# Mutations in an antibody Fv modelled against a DUF2267 protein

The target was a DUF2267 domain-containing protein from Streptomyces.

Target sequence: MQLEEFLDDIRVRGGYDSPLSAAQAAEAALEILGAHLVGDDLIDLARLLPHQCTPVLACTAPASEPLTPSAFIAAVADRTDGDLLAGRRHATAVLSAITAAADEAVLTRLITQLPPGYDELFGHAEPVVATSA

Starting Fv, numbered sequentially along each chain: VH: EVQLVESGGGLVQPDGSLRLSCAVSGYTYSSRSGFNWIRQTPGKGLEWVASVYPSGTTKYNPSVKGRITISRDGSKNTFYLQMNSLRAEDTAVYYCAKFEFVTLGEFRTVWGQGTLVTVSS VL: DIQLTQSPSSLSASVGDRVTITCRASKSDDGGELGEYNWYQQKPGRAPKLLIYAESELESGVPSRFSGSGSGTHFTLTISSLQPEDFATYYCQQLLRSRWTFGQGTKVEIK

Computed backbone of the complex, before any changes:
Amino acid sequence: MQLEEFLDDIRVRGGYDSPLSAAQAAEAALEILGAHLVGDDLIDLARLLPHQCTPVLACTAPASEPLTPSAFIAAVADRTDGDLLAGRRHATAVLSAITAAADEAVLTRLITQLPPGYDELFGHAEPVVATSA
Amino acid sequence: EVQLVESGGGLVQPDGSLRLSCAVSGYTYSSRSGFNWIRQTPGKGLEWVASVYPSGTTKYNPSVKGRITISRDGSKNTFYLQMNSLRAEDTAVYYCAKFEFVTLGEFRTVWGQGTLVTVSS
Amino acid sequence: DIQLTQSPSSLSASVGDRVTITCRASKSDDGGELGEYNWYQQKPGRAPKLLIYAESELESGVPSRFSGSGSGTHFTLTISSLQPEDFATYYCQQLLRSRWTFGQGTKVEIK
């Protein structure tokens, strides 16, 4: 997948006004998600994504404990200097775009390595279309 | 933009100790990427020494295990490299460095200018 | 555990020459750890400067005559038309979460 395609999908899903906003949301969510993954799960995620994402995933230290979905949303909000609604918006936009890029086997393995409740963040089925205002 | 400035280098006797400092100033884009020490010897090139992350996590090159400690101050404006039981092979220019992610697709590295450590025999 | 060997260790070239530097890893990956390969330029008395990250991505502000390629255990840095400011030492680097590994360097000198 090309970076521009990935970011445009995120832009639509999150209802962002600009590619830059989508790129900032993607960086924040991937940095925090990558800290919860090690070994094959991290490598499989990196292979699904544009290779420009690899530095974000590779340069973060593993978290000492996994985040719950609500703590993940809070961490994304904090990383982007936003409120919890913004954090949830970013998290769902980015994780659902990953779902769209992944095959079912890879997605299932990735989700089973995370705490309960992440399936909802990845399984938000419909893209958020900016024109639906 | 982040700036890194090393200090604390100098001449030290074998088996001596030395503490290097890296002063951090300016704006950092990536709050979760680590701070790093990398050294360079004539003829051997670049060698990673240690990293410290905002989480407090530390990583070390096995070649320096047990002799070197990386740490940060509570304000997070300075990080340190404590070197003990110094050997001739520790003679090098020591750089501090940081990776920065401005946004997805924009990756940078920031380096200081280095500080020389000489372990005399 | 992974060693990076650059070839050649040094070279002499003229302005305008095409220069290719290779970096070979002793193994492609160890323990299933995510990593990437980077290239740095270093001039005497100065800190290294990132040129290429993630095998092939050109850092902002780096001239387009620089390019990177490769996968697995074999990576290359190419300078399509050598310029006077390109005489320097070049390092490949594998970046892993657990550790960083540098090649021994390639010195590019004026002929």
């Amino acid at each position: 997948m090309q970076l521009e395609e990935f970011l445009d999908d995120i832009r639509v899903r999150g209802g962002y006004d600009s590619p830059l906003s989508a790129a900032q949301a993607a960086e924040a969510a991937l940095e925090i998600l990558g800290a919860h993954l090690v070994g094959d799960d991290l490598i499989d995620l990196a292979r699904l994504l544009p290779h420009q994402c690899t530095p974000v995933l590779a340069c973060t230290a593993p978290a000492s404990e996994p985040l719950t979905p609500s703590a993940f949303i809070a961490a994304v909000a904090d990383r982007t200097d936003g409120d919890l609604l913004a954090g949830r918006r970013h998290a769902t936009a980015v994780l659902s775009a990953i779902t769209a890029a992944a095959d079912e086997a890879v997605l299932t393995r990735l989700i089973t390595q995370l705490p309960p409740g992440y399936d909802e963040l990845f399984g938000h089925a419909e893209p958020v279309v900016a024109t639906s205002a | 933009e982040v700036q890194l400035v090393e200090s604390g280098g100098g001449l030290v006797q074998p088996d001596g100790s030395l503490r290097l400092s890296c002063a951090v100033s300016g704006y950092t884009y990536s709050s979760r990427s680590g701070f790093n020490w990398i050294r360079q010897t004539p003829g051997k090139g670049l060698e990673w020494v240690a990293s410290v992350y905002p989480s407090g996590t530390t990583k070390y090159n096995p070649s320096v295990k047990g002799r070197i400690t990386i740490s940060r101050d509570g304000s997070k404006n300075t990080f340190y490299l404590q070197m003990n039981s110094l050997r001739a092979e520790d003679t090098a220019v020591y750089y501090c460095a940081k990776f920065e992610f401005v946004t997805l697709g924009e990756f940078r590295t920031v380096w200081g200018q280095g500080t020389l450590v000489t372990v005399s025999s | 555990d992974i060693q990076l060997t650059q070839s050649p260790s040094s070279l002499s070239a003229s302005v305008g020459d095409r220069v290719t530097i290779t970096c070979r890893a002793s193994k492609s990956d160890d323990g299933g750890e995510l990593g990437e390969y980077n290239w740095y330029q270093q001039k005497p008395g100065r800190a290294p400067k990132l040129l290429i990250y993630a095998e092939s991505e050109l850092e902002s502000g780096v001239p387009s005559r620089f390019s990177g390629s490769g996968s697995g255990t074999h990576f290359t840095l190419t300078i399509s038309s050598l310029q006077p400011e390109d005489f320097a030492t070049y390092y490949c680097q594998q970046l892993l979460r657990s550790r960083w590994t540098f090649g021994q360097g390639t010195k590019v000198e004026i002929k």

Nothing was measured in a laboratory: all structures were computed, and each effect was judged from the predicted interface.

## Heavy G34Y

Heavy G34, in CDR-H1, only grazed target C59. With tyrosine there, predicted affinity fell steeply. No reliable pose emerged, suggesting too little room for a ring.

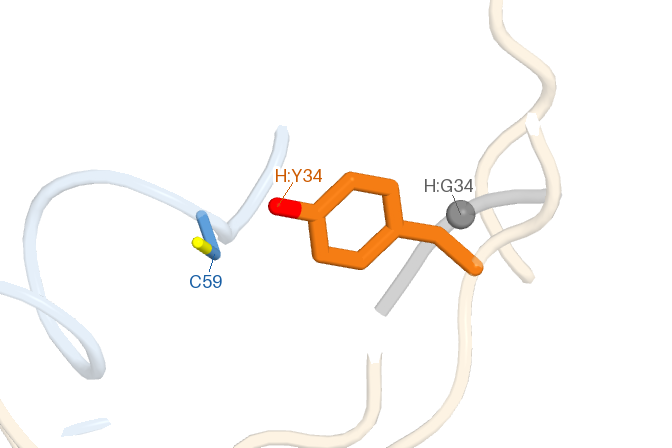
Heavy G34Y overlaid on the parent pose near target C59, with the old side chain gray, the new one orange and target residues blue. Throughout, dashed lines are the polar contacts of just the one model drawn; the discussion ignores those that don't recur across predictions.

## Heavy T103K

Heavy T103, in CDR-H3, rested against target L20. The lysine mutant came out far behind in the prediction. Its placement was uncertain; a long, charged side chain may have suited this nonpolar contact poorly.

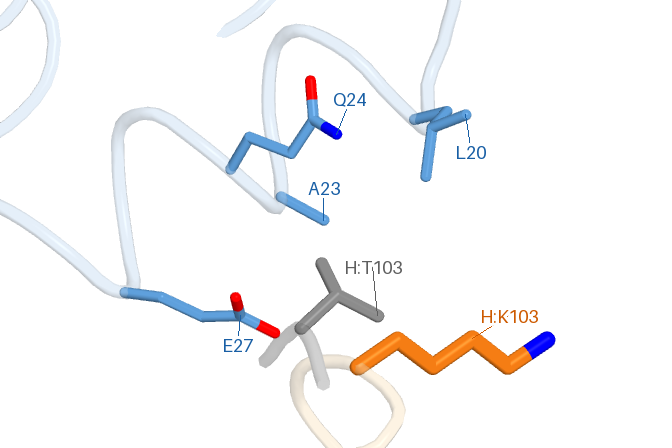
Heavy T103K with target L20, A23, Q24 and E27.

## Heavy T57S, F99N and G105L

Heavy T57 in CDR-H2 touched target A61. In CDR-H3, F99 lay against target C59, and G105 skimmed target L3 and Q52. Predicted affinity dropped sharply. Heavy S57 made no lasting contact, N99 still met target C59, and L105 reached target L3, while heavy L104 lost target A23. Reduced nonpolar packing or a crowded loop could have been responsible.

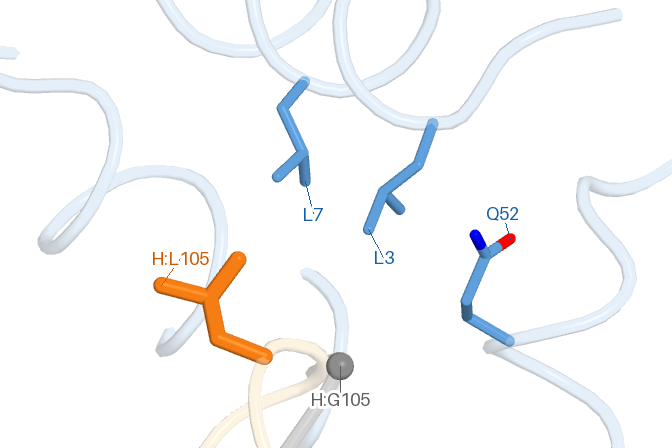
Heavy G105L with target L3, L7 and Q52.

## Heavy L104S

Heavy L104, in CDR-H3, nestled among the target's helical residues L3, A23, A26, E27, L30 and C53. Serine brought a large fall in predicted affinity. The complex could not be modelled confidently, probably because a small polar group left this mostly hydrophobic pocket unfilled.

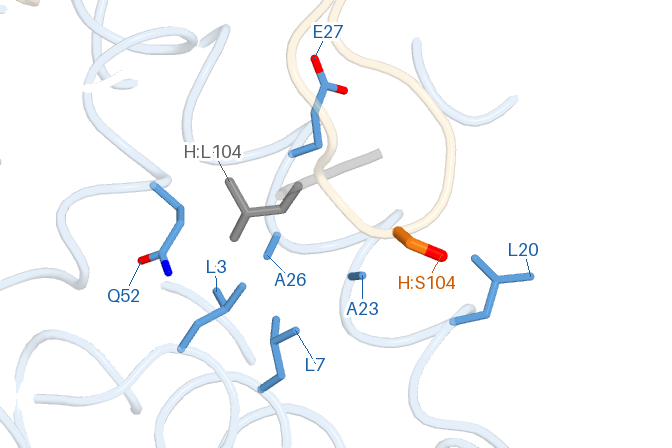
Heavy L104S overlaid on the parent pose, near target L3, A23, A26 and E27.

## Light Y53L

Light Y53, a framework residue, leaned on target P55. In the prediction, the leucine mutant finished far behind. Leucine still touched the proline, but aromatic faces stack well on proline rings, and that fit may have been lost.

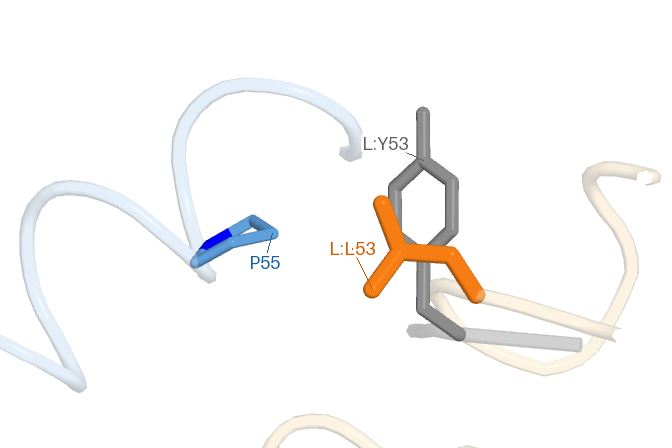
Light Y53L with target P55.

## Light G35S

Light G35, in CDR-L1, made only glancing contact with target T54. Predicted affinity rose with serine, and this mutant became the parent sequence. The contacts did not explain the gain: S35 remained just as peripheral, and light L34 lost target A58. An effect on loop shape was possible.

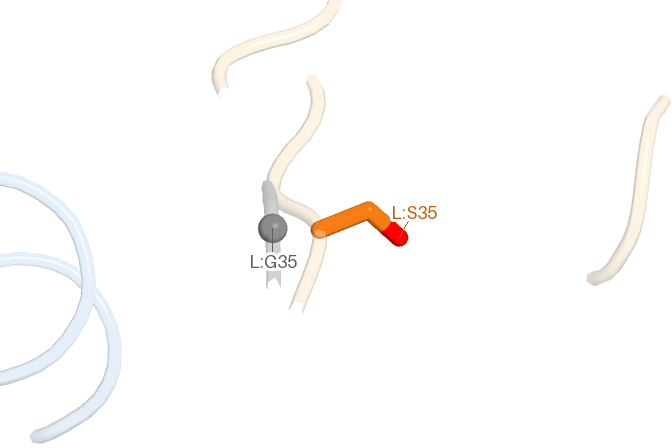
Light G35S, with no target residue close enough to be drawn.

## Heavy L104F

In the new parent sequence, heavy L104 also touched target F6 and formed a backbone hydrogen bond with target A23. Phenylalanine lowered predicted affinity greatly. No dependable pose was found, hinting that the pocket did not readily accept a rigid ring.

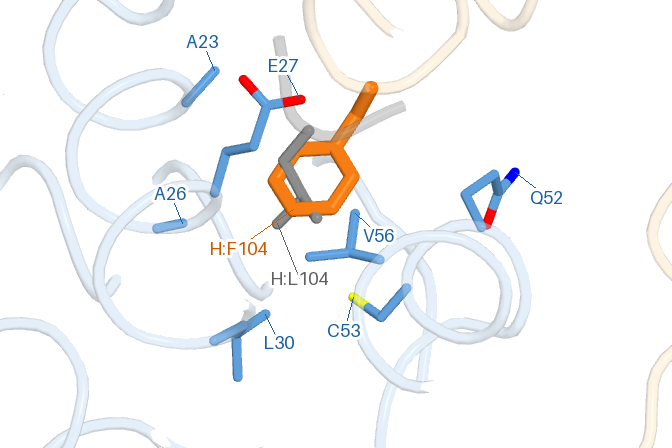
Heavy L104F with target A23, A26, E27, L30 and C53.

## Heavy R32Y and L104F, light R97K

Heavy R32 in CDR-H1 touched target E31 and T60, with a backbone hydrogen bond to E31, while heavy L104 filled its pocket. Light R97 in CDR-L3 hydrogen-bonded to the backbone of target G34, L37, L57 and T60. This mutant came out behind in the prediction, though by less than L104F alone.

Heavy Y32 spread onto target I32 and A35 but lost the E31 bond. Heavy F104 did fit this time, reaching target L7 and V56, yet without the A23 bond. Light K97 gained a bond to target T60 but lost the one to L37. The added packing perhaps failed to repay the missing hydrogen bonds.

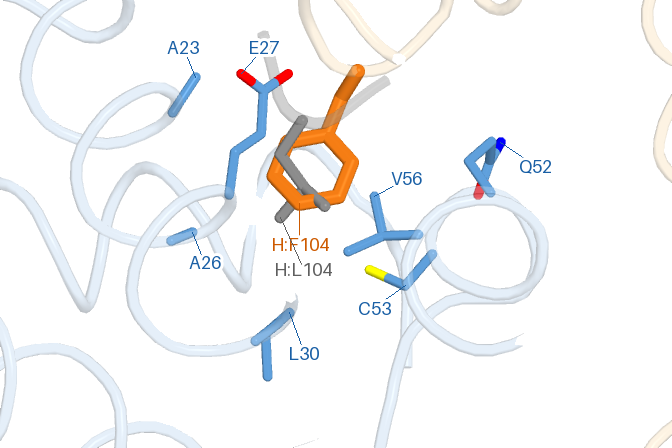
Heavy L104F in the triple mutant, with target A23, E27, L30 and V56.

## Heavy L104F, light L34P and Y53L

Light L34, in CDR-L1, covered target L42, I43, A46, T54 and L57; heavy L104 occupied its pocket, and light Y53 met target P55. Predicted affinity plunged. The pose was unresolved, and since L104F and Y53L had each been damaging alone, the proline's share was unknown.

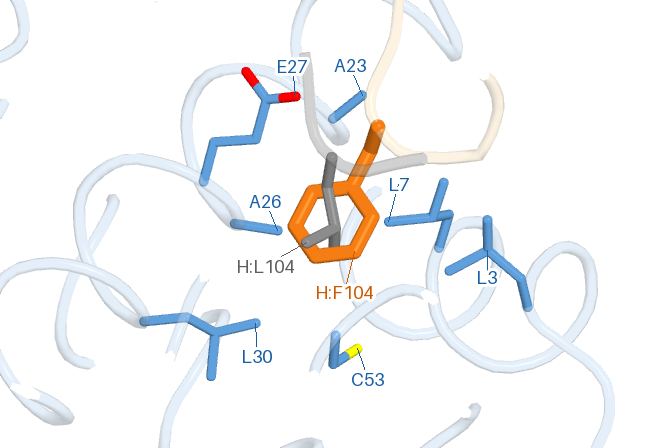
Heavy L104F with target L3, L7, A23 and L30.

## Heavy R32Y, S33A and F101V

Heavy R32 held target E31, and S33 brushed target E31, C59 and T60. Heavy F101, in CDR-H3, spanned target E27, P55, V56 and C59. The combination left the mutant far behind in the prediction. No convincing pose remained, possibly because neighboring supports were altered together.

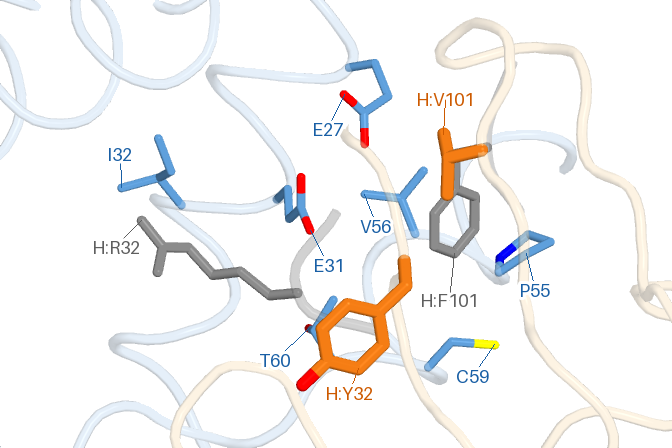
Heavy F101V and R32Y overlaid on the parent pose, near target E31, P55, V56 and C59.

## Heavy G105N, light L34M and Y53S

Heavy G105 lay at the edge of target L3 and Q52, light L34 on the patch around target L42, and light Y53 on target P55. A steep decline in predicted affinity followed. The pose shifted: heavy N105 hydrogen-bonded to target E27, but light M34 and S53 had no stable partners, and heavy R32 left target E31. The new polar contact apparently could not replace the lost packing.

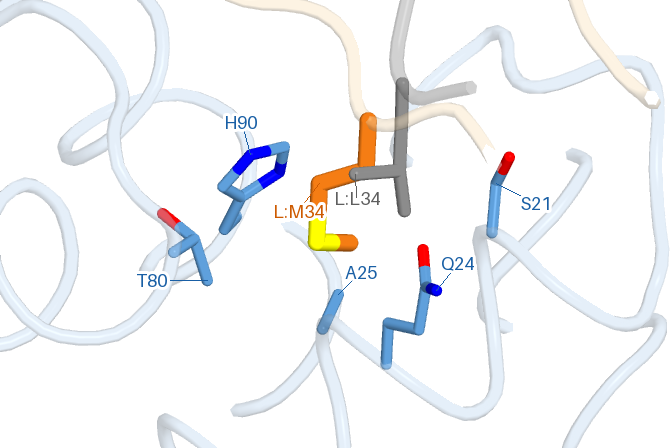
Light L34M near target S21, Q24 and A25, with the parent overlaid on the mutant's pose.

## Light A54H

Light A54, in CDR-L2, sat against target H51 and made a backbone hydrogen bond to it. With histidine, predicted affinity fell a long way. The ring touched target H51 and T54, but that bond vanished, as did the one from light R97 to target L57. Extra bulk may have disturbed the close approach.

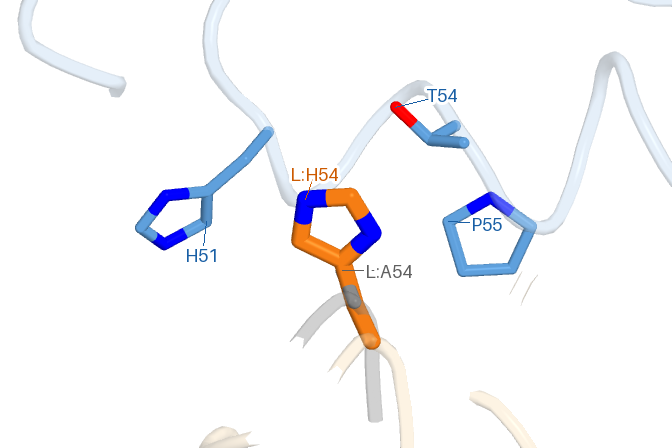
Light A54H with target H51, T54 and P55.

## Light S35A

Light S35 scarcely reached target T54. Alanine put the mutant far behind in the prediction. It made no consistent contact, and elsewhere heavy Y53 lost target T60 while light L95 gained target C59. Serine's advantage over both glycine and alanine suggested a role for its hydroxyl, though the contacts revealed none.

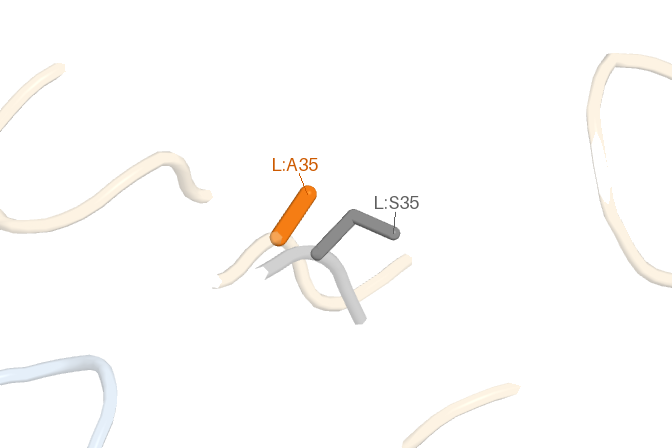
Light S35A, with no target residue near enough to appear.

## Heavy F101V

Heavy F101 bridged target E27, P55, V56 and C59. Predicted affinity fell with valine alone. It kept target E27 and V56 but lost P55 and C59, and heavy L104 slipped from target F6. Valine was probably too short to cover this surface.

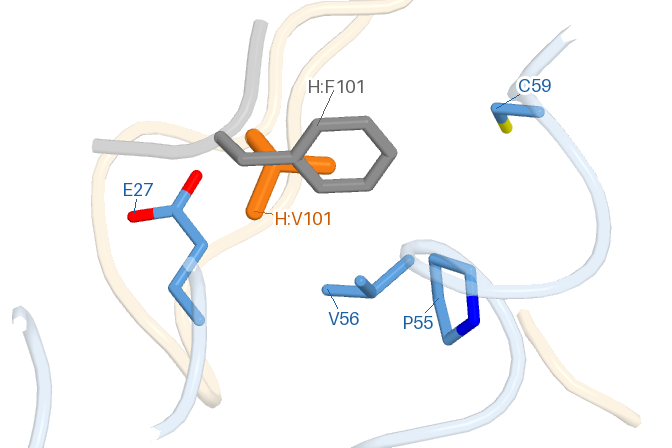
Heavy F101V with target E27, P55, V56 and C59.

## Heavy F101I and L104F, light L34M

Heavy F101 lay across target P55 and its neighbors, heavy L104 beside target L30, and light L34 against target L42 and I43. Their joint replacement came out far behind in the prediction. No trustworthy pose was obtained, so staying hydrophobic was seemingly insufficient, although L104F alone could have accounted for the loss.

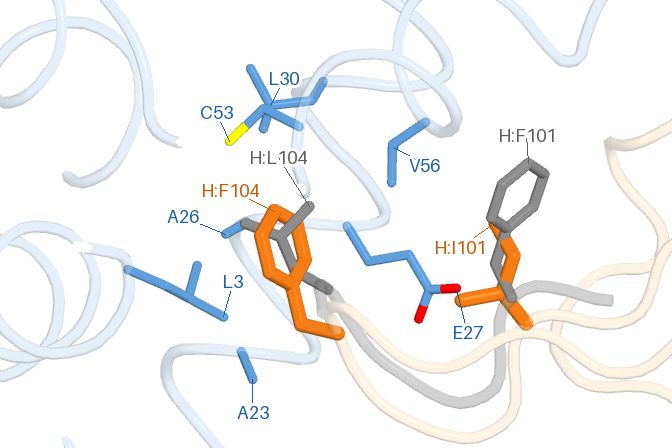
Heavy L104F and F101I with target L3, E27, L30 and V56.

## Heavy S31T and L104V, light E57L

Heavy S31 in CDR-H1 lightly touched target E31 and R79, and heavy L104 sat in its pocket. Light E57 in CDR-L2 rested on target Q52, without the hydrogen bonds it had at the start. This mutant came out ahead in the prediction and replaced the parent sequence.

Heavy T31 only brushed target R79. Heavy V104 gave up target L3, F6 and L30 but kept A26, E27, C53 and the A23 backbone bond. Light L57 packed against target H51 and Q52, while light L34 regained target A58 and light L95 reached target C59. A compact pocket residue may have let the light chain settle better, but no mutation was tested separately.

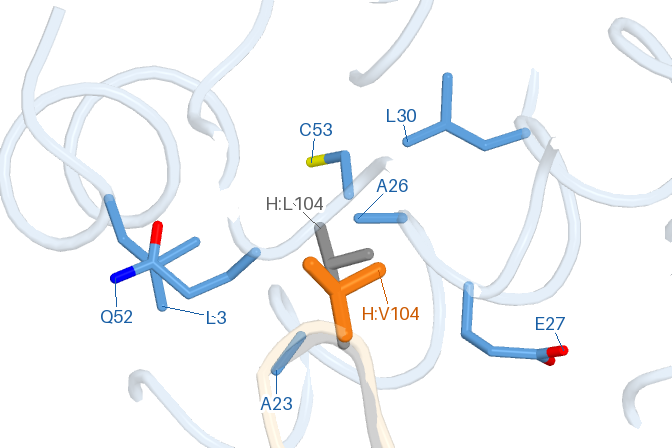
Heavy L104V with target A23, A26, E27 and C53.

## What the predictions favored

The best design carried heavy S31T and L104V with light G35S and E57L. It had a confidently modelled interface and came out far ahead of the start in predicted affinity.

Its sequence: VH: EVQLVESGGGLVQPDGSLRLSCAVSGYTYSTRSGFNWIRQTPGKGLEWVASVYPSGTTKYNPSVKGRITISRDGSKNTFYLQMNSLRAEDTAVYYCAKFEFVTVGEFRTVWGQGTLVTVSS VL: DIQLTQSPSSLSASVGDRVTITCRASKSDDGGELSEYNWYQQKPGRAPKLLIYAESLLESGVPSRFSGSGSGTHFTLTISSLQPEDFATYYCQQLLRSRWTFGQGTKVEIK

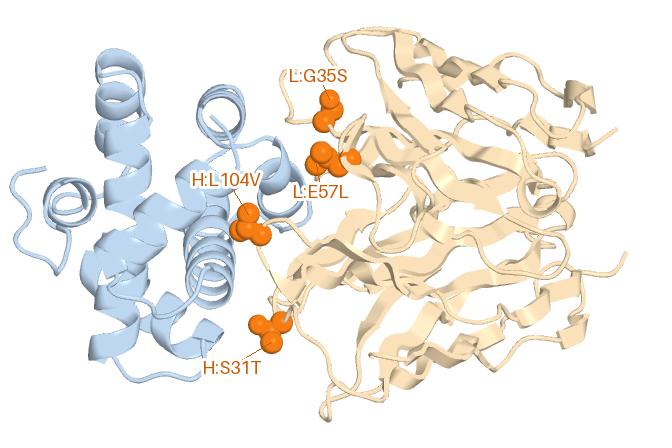
The final complex, with the target pale blue, the binder pale orange and the mutated side chains as orange spheres.

The predictions favored aromatic rings at heavy 101 and light 53 against target P55, supported by heavy F99 and F107 near target C59. Heavy 104 did best with an aliphatic side chain, leucine or valine, and a backbone bond to target A23. Light L34 covered the hydrophobic patch around target L42, and leucine at light 57 suited target H51 and Q52, at least in combination.

Arginines supplied polar anchors: heavy R32 ended in a salt bridge with target E31, and light R97 bonded to the backbone of target G34, L37 and T60. Both were replaced only alongside other mutations, so their individual importance remained uncertain.

The predictions also favored serine at light 35 and small residues at heavy 34 and light 54. They argued against rings at those two small positions, lysine at heavy 103, serine or phenylalanine at heavy 104, and trading the aromatics around target P55 for smaller side chains.